# A nanobody interface on a BlaI/MecI/CopY family regulator

A tryptophan is the lone aromatic residue in the site considered here, a surface of helices and loops on a BlaI/MecI/CopY family transcriptional regulator from Micromonosporaceae. The binder is a nanobody, numbered sequentially rather than by an antibody convention. All structures and binding outcomes are computed, and none comes from an assay.

Target sequence: MSPERRAWGALETDVMTVLWAAASPLSPAEVQQLLGDDLAYNTVQTILTRLMEKGLARRRIKLTGGRGHVYFPAEGQPVVAARRMRAVLDGPGDRRAVLQQFTADLDPADADVLRTLLHDDAGHDDAAAPDAGPS

Starting nanobody: QLQLVESGGGLVQAGGSMRLSCAASGFNDFAIIGWHRQAPGKQRELVAKIIEDLKIYDDSVKGRFTISRDNTKNTVYLQMNSLKVEDTAVYYCAAMADLKSLRWSYWGQGTQVTVSS

A model of the two together, with the target as the first chain:
């Protein structure tokens, strides 16, 4: 990375950081507020457009309360959520204790999903031995 | 329980340095943590905030103050260098747990910083 000046890449990284940190998609105004007053609104819109052209961000029409678009990381919400969960586990503290508390508080339906995914270890749904008959 | 506890304030001569600490128990890595200050007779103002690894400063402290995070201690620091009498204030640690609201929803009780000439 060139050290001469603050590049558009550094601003793009800052915007992506904010998009990844958010719990929900953000408007350009919300991105601007999080990054600070010295970043012009039109600059934020330009950066978001460039991120979309690079396939790093996506947008959708705001469904309630206003006009315009909200932006989010191009990676699907489940992937973004999983990255956040992993970052929490990789942080300070006792990884095992965190996992114990998390699983202890799971909604029964979610616990069943998790149990199935973990016990579905790479396709071990062994059916009864195949019938030797004409298949 | 979500709690923010500041420490490290005190008296310091102009030109000196001081480090403030904010112990952020109960907050996850998604929270935005910020340092604010309120000088006598003035409104509280944001000084610096940290969003994951992104650090953002008010223009009045750029180059003199550094915000940082120690992941092993769930603590956010404000290193204040080249202190001026105008930096005298009560410093508050705050958290924005819901970025959509854009509100500082949790506050510490504050720590006094006094810069003498």
């Amino acid at each position: 990375m060139s050290p001469e000046r603050r590049a558009w890449g550094a601003l793009e990284t800052d915007v992506m950081t904010v998009l990844w940190a958010a719990a929900s998609p953000l408007s350009p105004a919300e991105v601007q507020q999080l990054l600070g007053d010295d970043l012009a609104y039109n600059t934020v819109q330009t950066i978001l457009t460039r991120l979309m052209e690079k396939g790093l961000a996506r947008r959708r029409i705001k469904l309630t309360g206003g006009r315009g678009h909200v932006y989010f990381p191009a990676e699907g919400q489940p992937v973004v959520a999983a990255r956040r969960m992993r970052a929490v586990l990789d942080g300070p503290g006792d990884r095992r204790a965190v996992l114990q508390q998390f699983t202890a508080d799971l909604d029964p339906a979610d616990a069943d999903v998790l149990r199935t995914l973990l016990h579905d270890d790479a396709g071990h749904d062994d059916a009864a031995a195949p019938d030797a008959g004409p298949s | 329980q979500l709690q923010l506890v500041e420490s490290g304030g005190g008296l310091v001569q102009a030109g000196g340095s001081m480090r403030l600490s904010c112990a952020a128990s109960g907050f996850n890595d998604f929270a935005i943590i910020g340092w604010h200050r309120q000088a006598p007779g003035k409104q509280r103002e944001l000084v610096a905030k940290i969003i994951e690894d992104l650090k953002i400063y008010d223009d009045s402290v750029k180059g003199r103050f550094t915000i940082s995070r120690d992941n092993t201690k769930n603590t956010v620091y404000l290193q204040m260098n080249s202190l001026k009498v105008e930096d005298t204030a009560v410093y508050y640690c705050a958290a924005m747990a819901d970025l959509k609201s854009l509100r500082w929803s949790y506050w510490g009780q504050g720590t006094q910083v006094t810069v003498s000439s």

Each round applies one or more swaps to the running best, initially the starting nanobody. That design has no reliable modelled pose, so what its residues touch is unknown.

## The three binding loops

Round 1 makes F30W, enlarging the aromatic ring of the binder's Phe30 in CDR1. In this variant, predicted recognition of the target is poorer, and the swap is dropped. The pose remains uncertain, so no contact explains the loss.

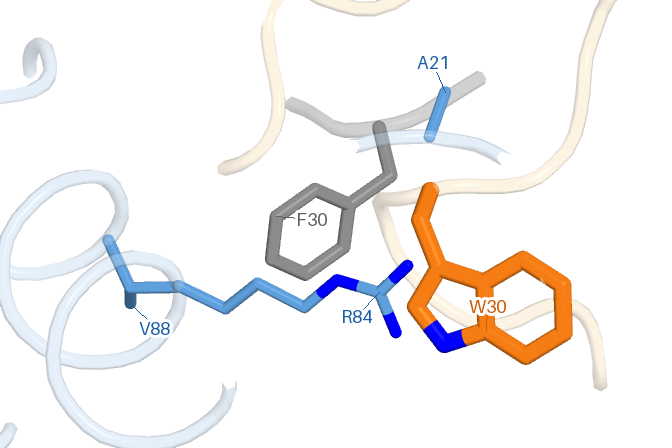
F30W is shown with target Ala21, Arg84 and Val88, with the old side chain in gray, the new one in orange and target residues in blue. The close-ups each come from a single predicted structure, whose polar contacts are dashed; the text counts only contacts that most of the models share.

Round 2 turns to CDR2, where I51W replaces a branched aliphatic side chain with a broad indole. The swap is predicted to compromise affinity and is set aside. The loop may accommodate the bulk poorly, though there is no dependable structure to check this against.

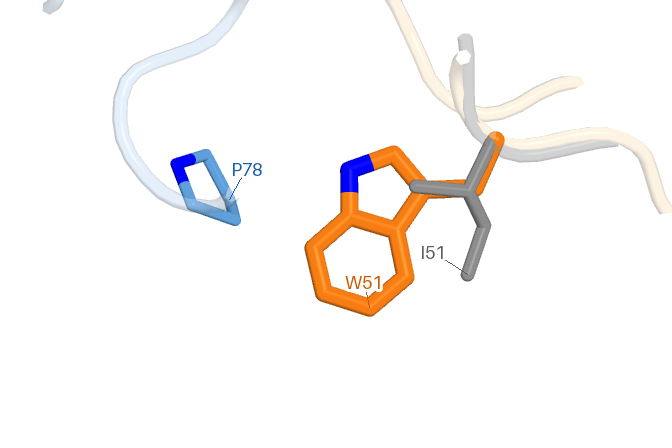
I51W is shown with target Pro78, the old binder laid onto the new pose.

In round 3, K49L exchanges a CDR2 lysine for leucine. Modelled binding worsens, and Lys49 stays. Leucine offers neither a charge nor a side-chain hydrogen bond, so the lost amino group may matter, although the variant cannot be placed with confidence.

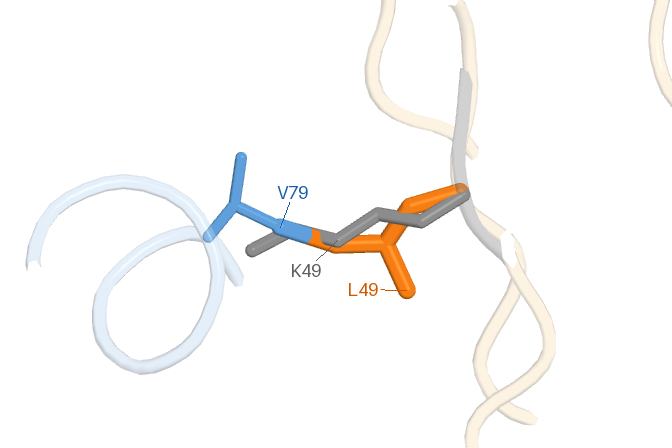
K49L is shown with target Val79, the old binder laid onto the new pose.

Round 4 alters two CDR3 leucines with L99F and L102P. Predicted recognition is essentially intact, but without a gain neither swap is kept. The pose is still unresolved, and the added ring and constrained backbone could be individually neutral or could offset each other.

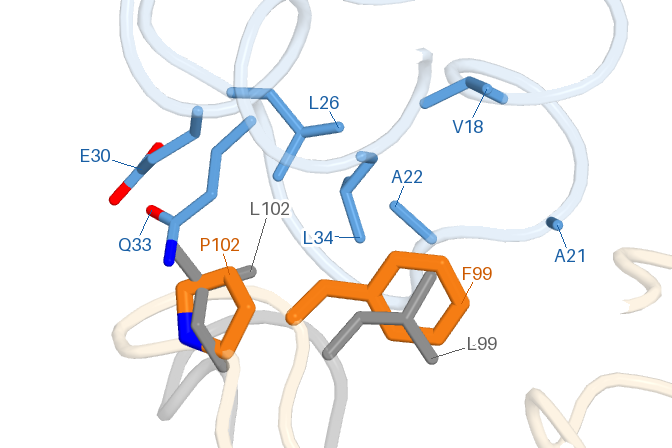
L99F and L102P are shown with target Val18, Ala21, Ala22, Leu26, Glu30, Gln33 and Leu34.

Round 5 returns to the binder's Phe30 with F30D, putting a short carboxylate in place of the ring. The swap compromises computed affinity and is discarded. No firm contacts emerge, and since a larger aromatic also fares worse, loss of hydrophobic bulk cannot explain both results.

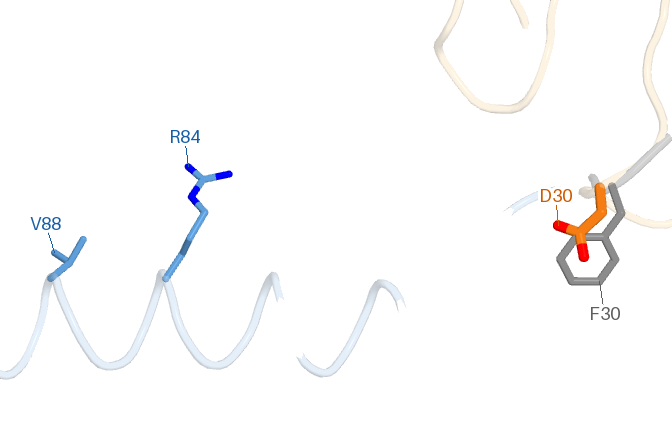
F30D is shown with target Arg84 and Val88.

In round 6, I56M trades a CDR2 isoleucine for the more flexible methionine. Binding is predicted to hold, and the running best keeps Ile56. The placement remains uncertain, but the shared hydrophobic character may make the two side chains roughly interchangeable.

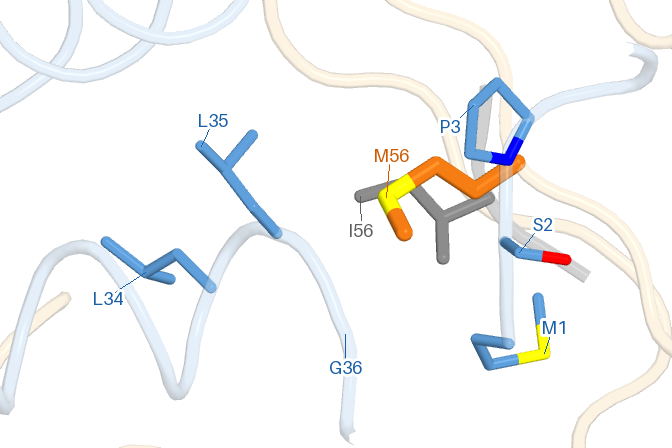
I56M is shown with target Met1, Ser2, Pro3, Leu34, Leu35 and Gly36.

Round 7 makes the opposite exchange, M96I, near the start of CDR3. In this variant, modelled recognition is poorer, so Met96 remains. Branching close to the backbone might disturb the base of the loop, an inference from chemistry alone.

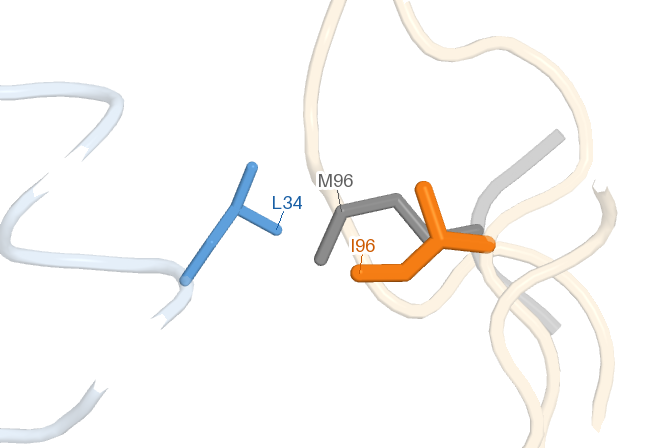
M96I is shown with target Leu34.

Round 8 combines F30Y, which adds a hydroxyl in CDR1, with I56W, which adds a large ring in CDR2. Together they are expected to compromise affinity, and both are dropped. No trustworthy pose results, and the loss cannot be assigned to either swap.

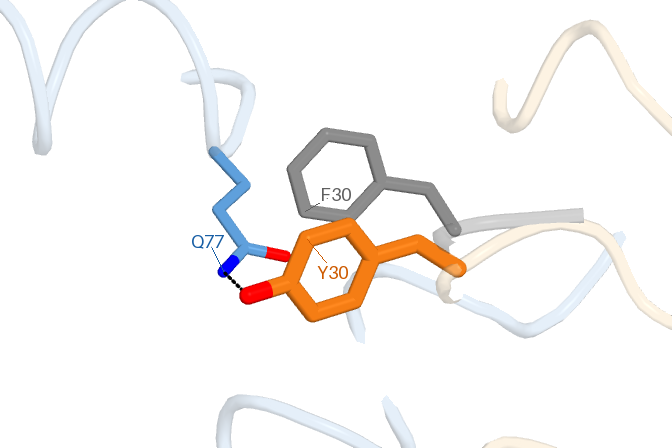
F30Y is shown with target Gln77, the old binder laid onto the new pose.

Round 9 pairs F30Y with K100Y, which replaces a CDR3 lysine with a neutral aromatic. Predicted binding worsens, and neither is retained. F30Y is common to this round and the previous one, but it is not tested alone, and the missing charge could equally be responsible.

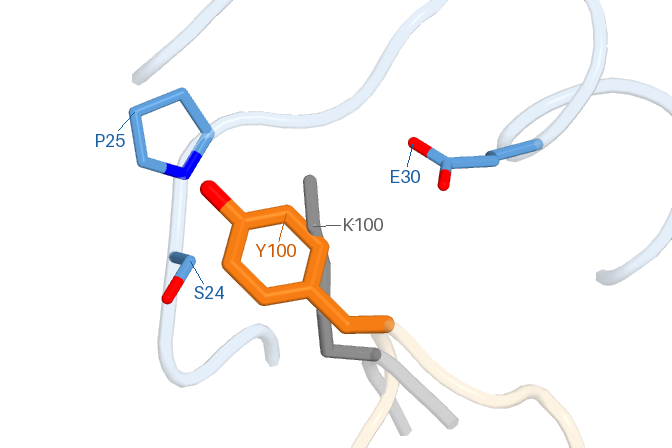
K100Y is shown with target Ser24, Pro25 and Glu30.

Round 10 revisits the CDR3 leucines with L99Y and L102T. Computed recognition is poorer, leaving the starting nanobody as the running best. Since phenylalanine and proline are tolerated together here, the added hydroxyls may be unfavorable, though no settled pose supports that reading.

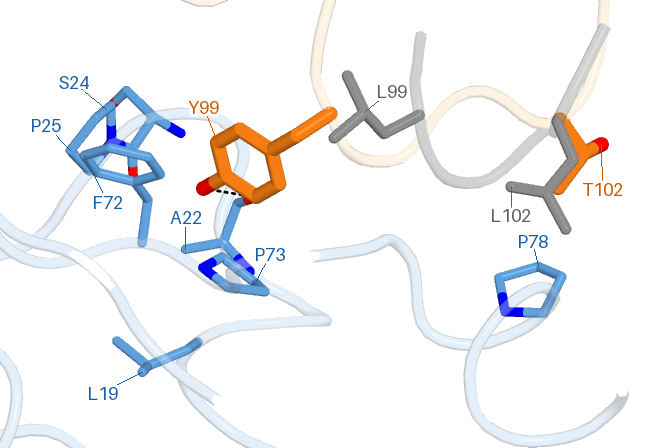
L99Y and L102T are shown with target Leu19, Ala22, Ser24, Pro25, Phe72, Pro73 and Pro78, the old binder laid onto the new pose.

## CDR2 and the neighbouring loops

Round 11 makes E52N, replacing a CDR2 glutamate of unknown contacts with a shorter, neutral amide. The swap is predicted to boost affinity greatly, and the variant becomes the running best.

A credible pose now appears, in which the binder's Asn52 just grazes target Thr17. So slight a contact is unlikely to account for so large a gain. More plausibly, the benefit lies in removing a carboxylate that would be costly to bury against this helix, which carries its own negative charge at Asp14.

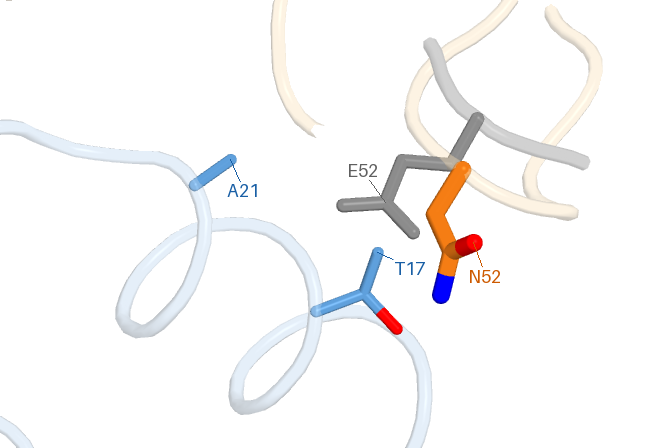
E52N is shown with target Thr17 and Ala21.

Round 12 applies L54M and Y57W in CDR2. The binder's Leu54 rests against target Asp14, while its Tyr57 shares a backbone-to-backbone hydrogen bond with target Ser2. Modelled binding worsens sharply, and the pair is rejected. The nanobody no longer has a well-defined placement. Methionine may fit the helix less well than leucine, or tryptophan may displace the bonded backbone, but the two effects cannot be separated.

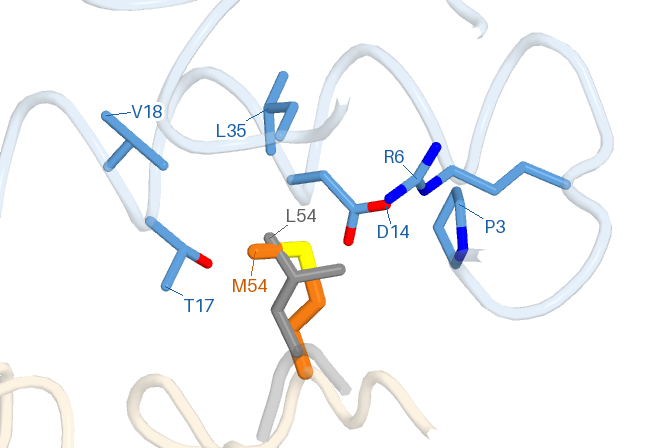
L54M is shown with target Pro3, Arg6, Asp14, Thr17, Val18 and Leu35.

Round 13 makes D29F in CDR1, where the binder's Asp29 has no lasting contact with the target. In this variant, predicted recognition is poorer, and Asp29 stays. Phe29 finds no stable partner either, and the adjacent Phe30 loses its packing against target Trp20, Ala21 and Gln77. This suggests an indirect effect on the shape of the loop, without establishing that the lost packing causes the decline.

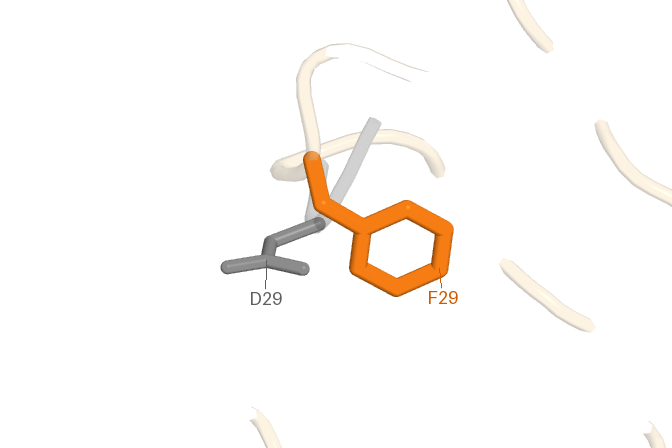
D29F is shown with no target residue close enough to be drawn.

Round 14 combines K55A in CDR2 with L99Y in CDR3. The binder's Lys55 only brushes target Pro3 and Glu4, whereas its Leu99 lies against target Ala21 and Ala22. The swaps compromise computed affinity and are not carried forward. The pose becomes uncertain. Two alanine methyl groups would offer little to a tyrosine hydroxyl, which agrees with round 10, but in both rounds a second swap could be the cause.

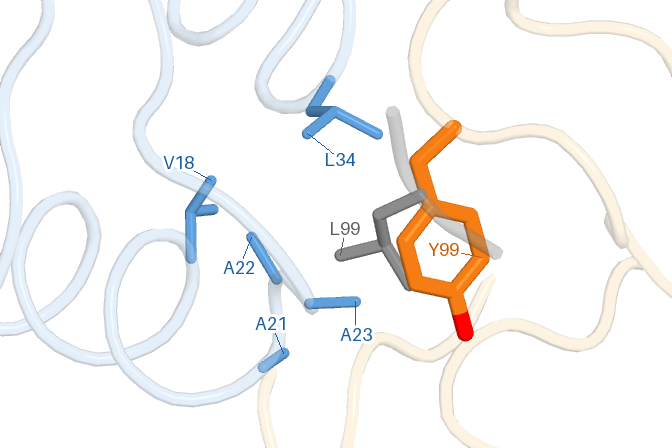
L99Y is shown with target Val18, Ala21, Ala22, Ala23 and Leu34.

Round 15 applies L54Y and L99R, replacing the leucine that meets target Asp14 and the one that covers target Ala21 and Ala22. Predicted binding worsens greatly, and both leucines are kept. Again no reliable pose survives. Tyrosine might crowd the helix, and arginine would bring a charge onto a nonpolar patch, although neither explanation is tested separately.

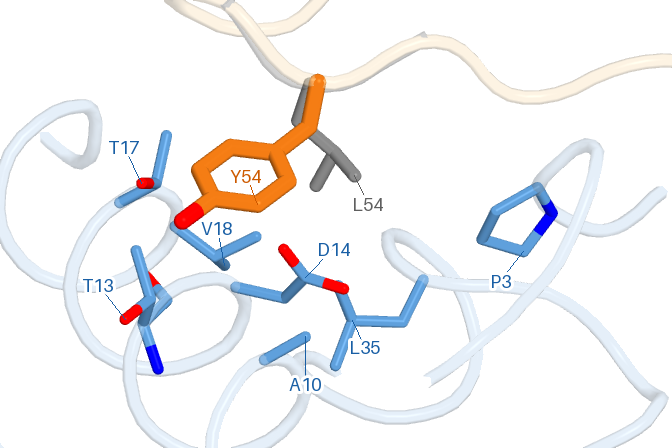
L54Y is shown with target Pro3, Ala10, Thr13, Asp14, Thr17, Val18 and Leu35, the variant laid onto the earlier design's pose.

## CDR1 and CDR2 around target Ala21

Round 16 pairs I32A in CDR1 with N52L in CDR2. Both old side chains make only glancing contact, Ile32 with target Leu34 and Asn52 with target Thr17. In this variant, modelled recognition is far better, and both swaps pass into the running best.

The binder's Leu52 now sits against target Thr17 and Ala21, while its Ala32 has no persistent contact. Elsewhere, binder Leu54 gains packing against target Thr17, and binder Lys100 against target Leu26. The binder's Phe30 gives up target Trp20, Ala21 and Gln77, so the contacts lost in round 13 appear dispensable in this setting.

Leucine plausibly suits the methyl groups of threonine and alanine, which would fit the progression from charged to neutral to hydrophobic at position 52. The smaller Ala32 may also let the loops settle differently, however, and the gain belongs to the pair.

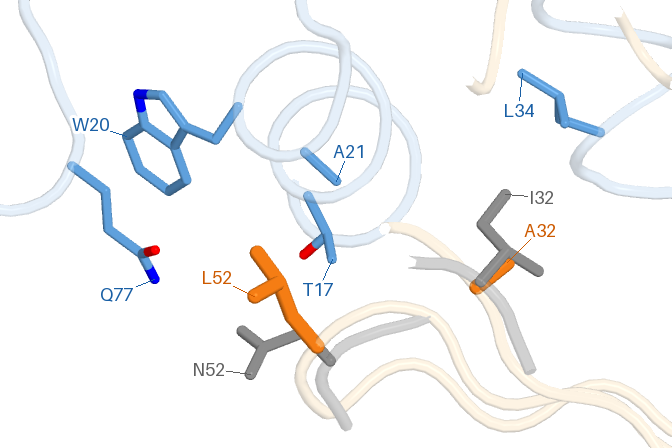
N52L and I32A are shown with target Thr17, Trp20, Ala21, Leu34 and Gln77.

Round 17 makes F30N, replacing a binder ring that now has no consistent contact with the target. The swap is predicted to spare affinity without clearly raising it, and it is not adopted. Asn30 lies against target Ala21, and binder Leu102 gains contact with target Glu30, yet these additions bring no evident benefit. The earlier losses at position 30 arise in a different background, so they do not show that asparagine is better than the other replacements.

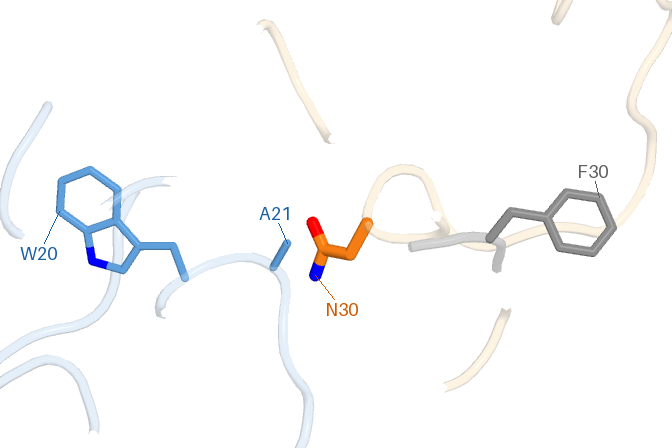
F30N is shown with target Trp20 and Ala21, the old binder laid onto the new pose.

## The interface as a whole

The best design overall is that of round 16, which differs from the start by I32A and E52L, the latter reached through asparagine. Its predicted binding is far better than that of the starting nanobody, and its interface is modelled with moderate confidence.

Final nanobody: QLQLVESGGGLVQAGGSMRLSCAASGFNDFAAIGWHRQAPGKQRELVAKIILDLKIYDDSVKGRFTISRDNTKNTVYLQMNSLKVEDTAVYYCAAMADLKSLRWSYWGQGTQVTVSS

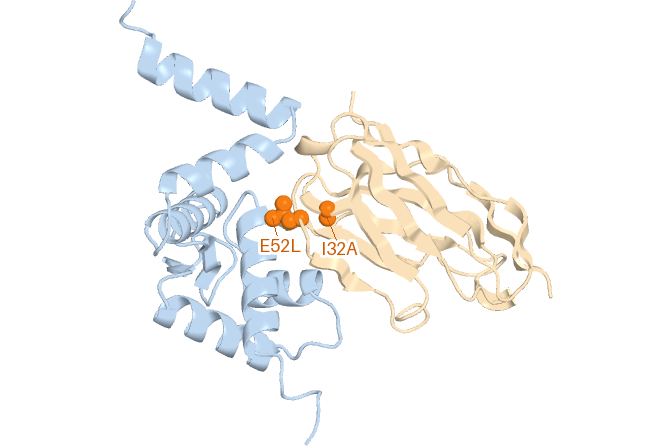
The final complex is shown with the target in pale blue, the binder in pale orange and the side chains changed by I32A and E52L as orange spheres.

The predictions favor a binder that presents medium-sized aliphatic side chains to the target's helices. In CDR2, Leu52 covers target Thr17 and Ala21, Leu54 meets target Asp14 and Thr17, and Ile56 rests on target Leu35. In CDR3, Leu99 spans target Ala21, Ala22 and Leu34, and Leu102 lies against target Gln33 and Leu34. The clearest preference is for an uncharged residue at binder position 52, with leucine faring best when accompanied by alanine at position 32.

Two binder lysines supply the polar contacts, and the models favor keeping long, positively charged hydrogen-bond donors at both positions. Lys49 bonds to the backbone of target Leu34. Lys100 bonds to the backbone of target Pro25, lies along target Leu26 and Glu30, and forms a salt bridge with that glutamate.

The predictions disfavor glutamate at binder position 52 and, in the backgrounds tested, the single swaps D29F, F30W, F30D, K49L, I51W and M96I. More tentatively, because the evidence comes from paired swaps, they argue against replacing Leu54 or Lys100 and against tyrosine or arginine at position 99. No variant that introduces an aromatic residue improves predicted binding, so the modelled preference is for close aliphatic packing flanked by lysines.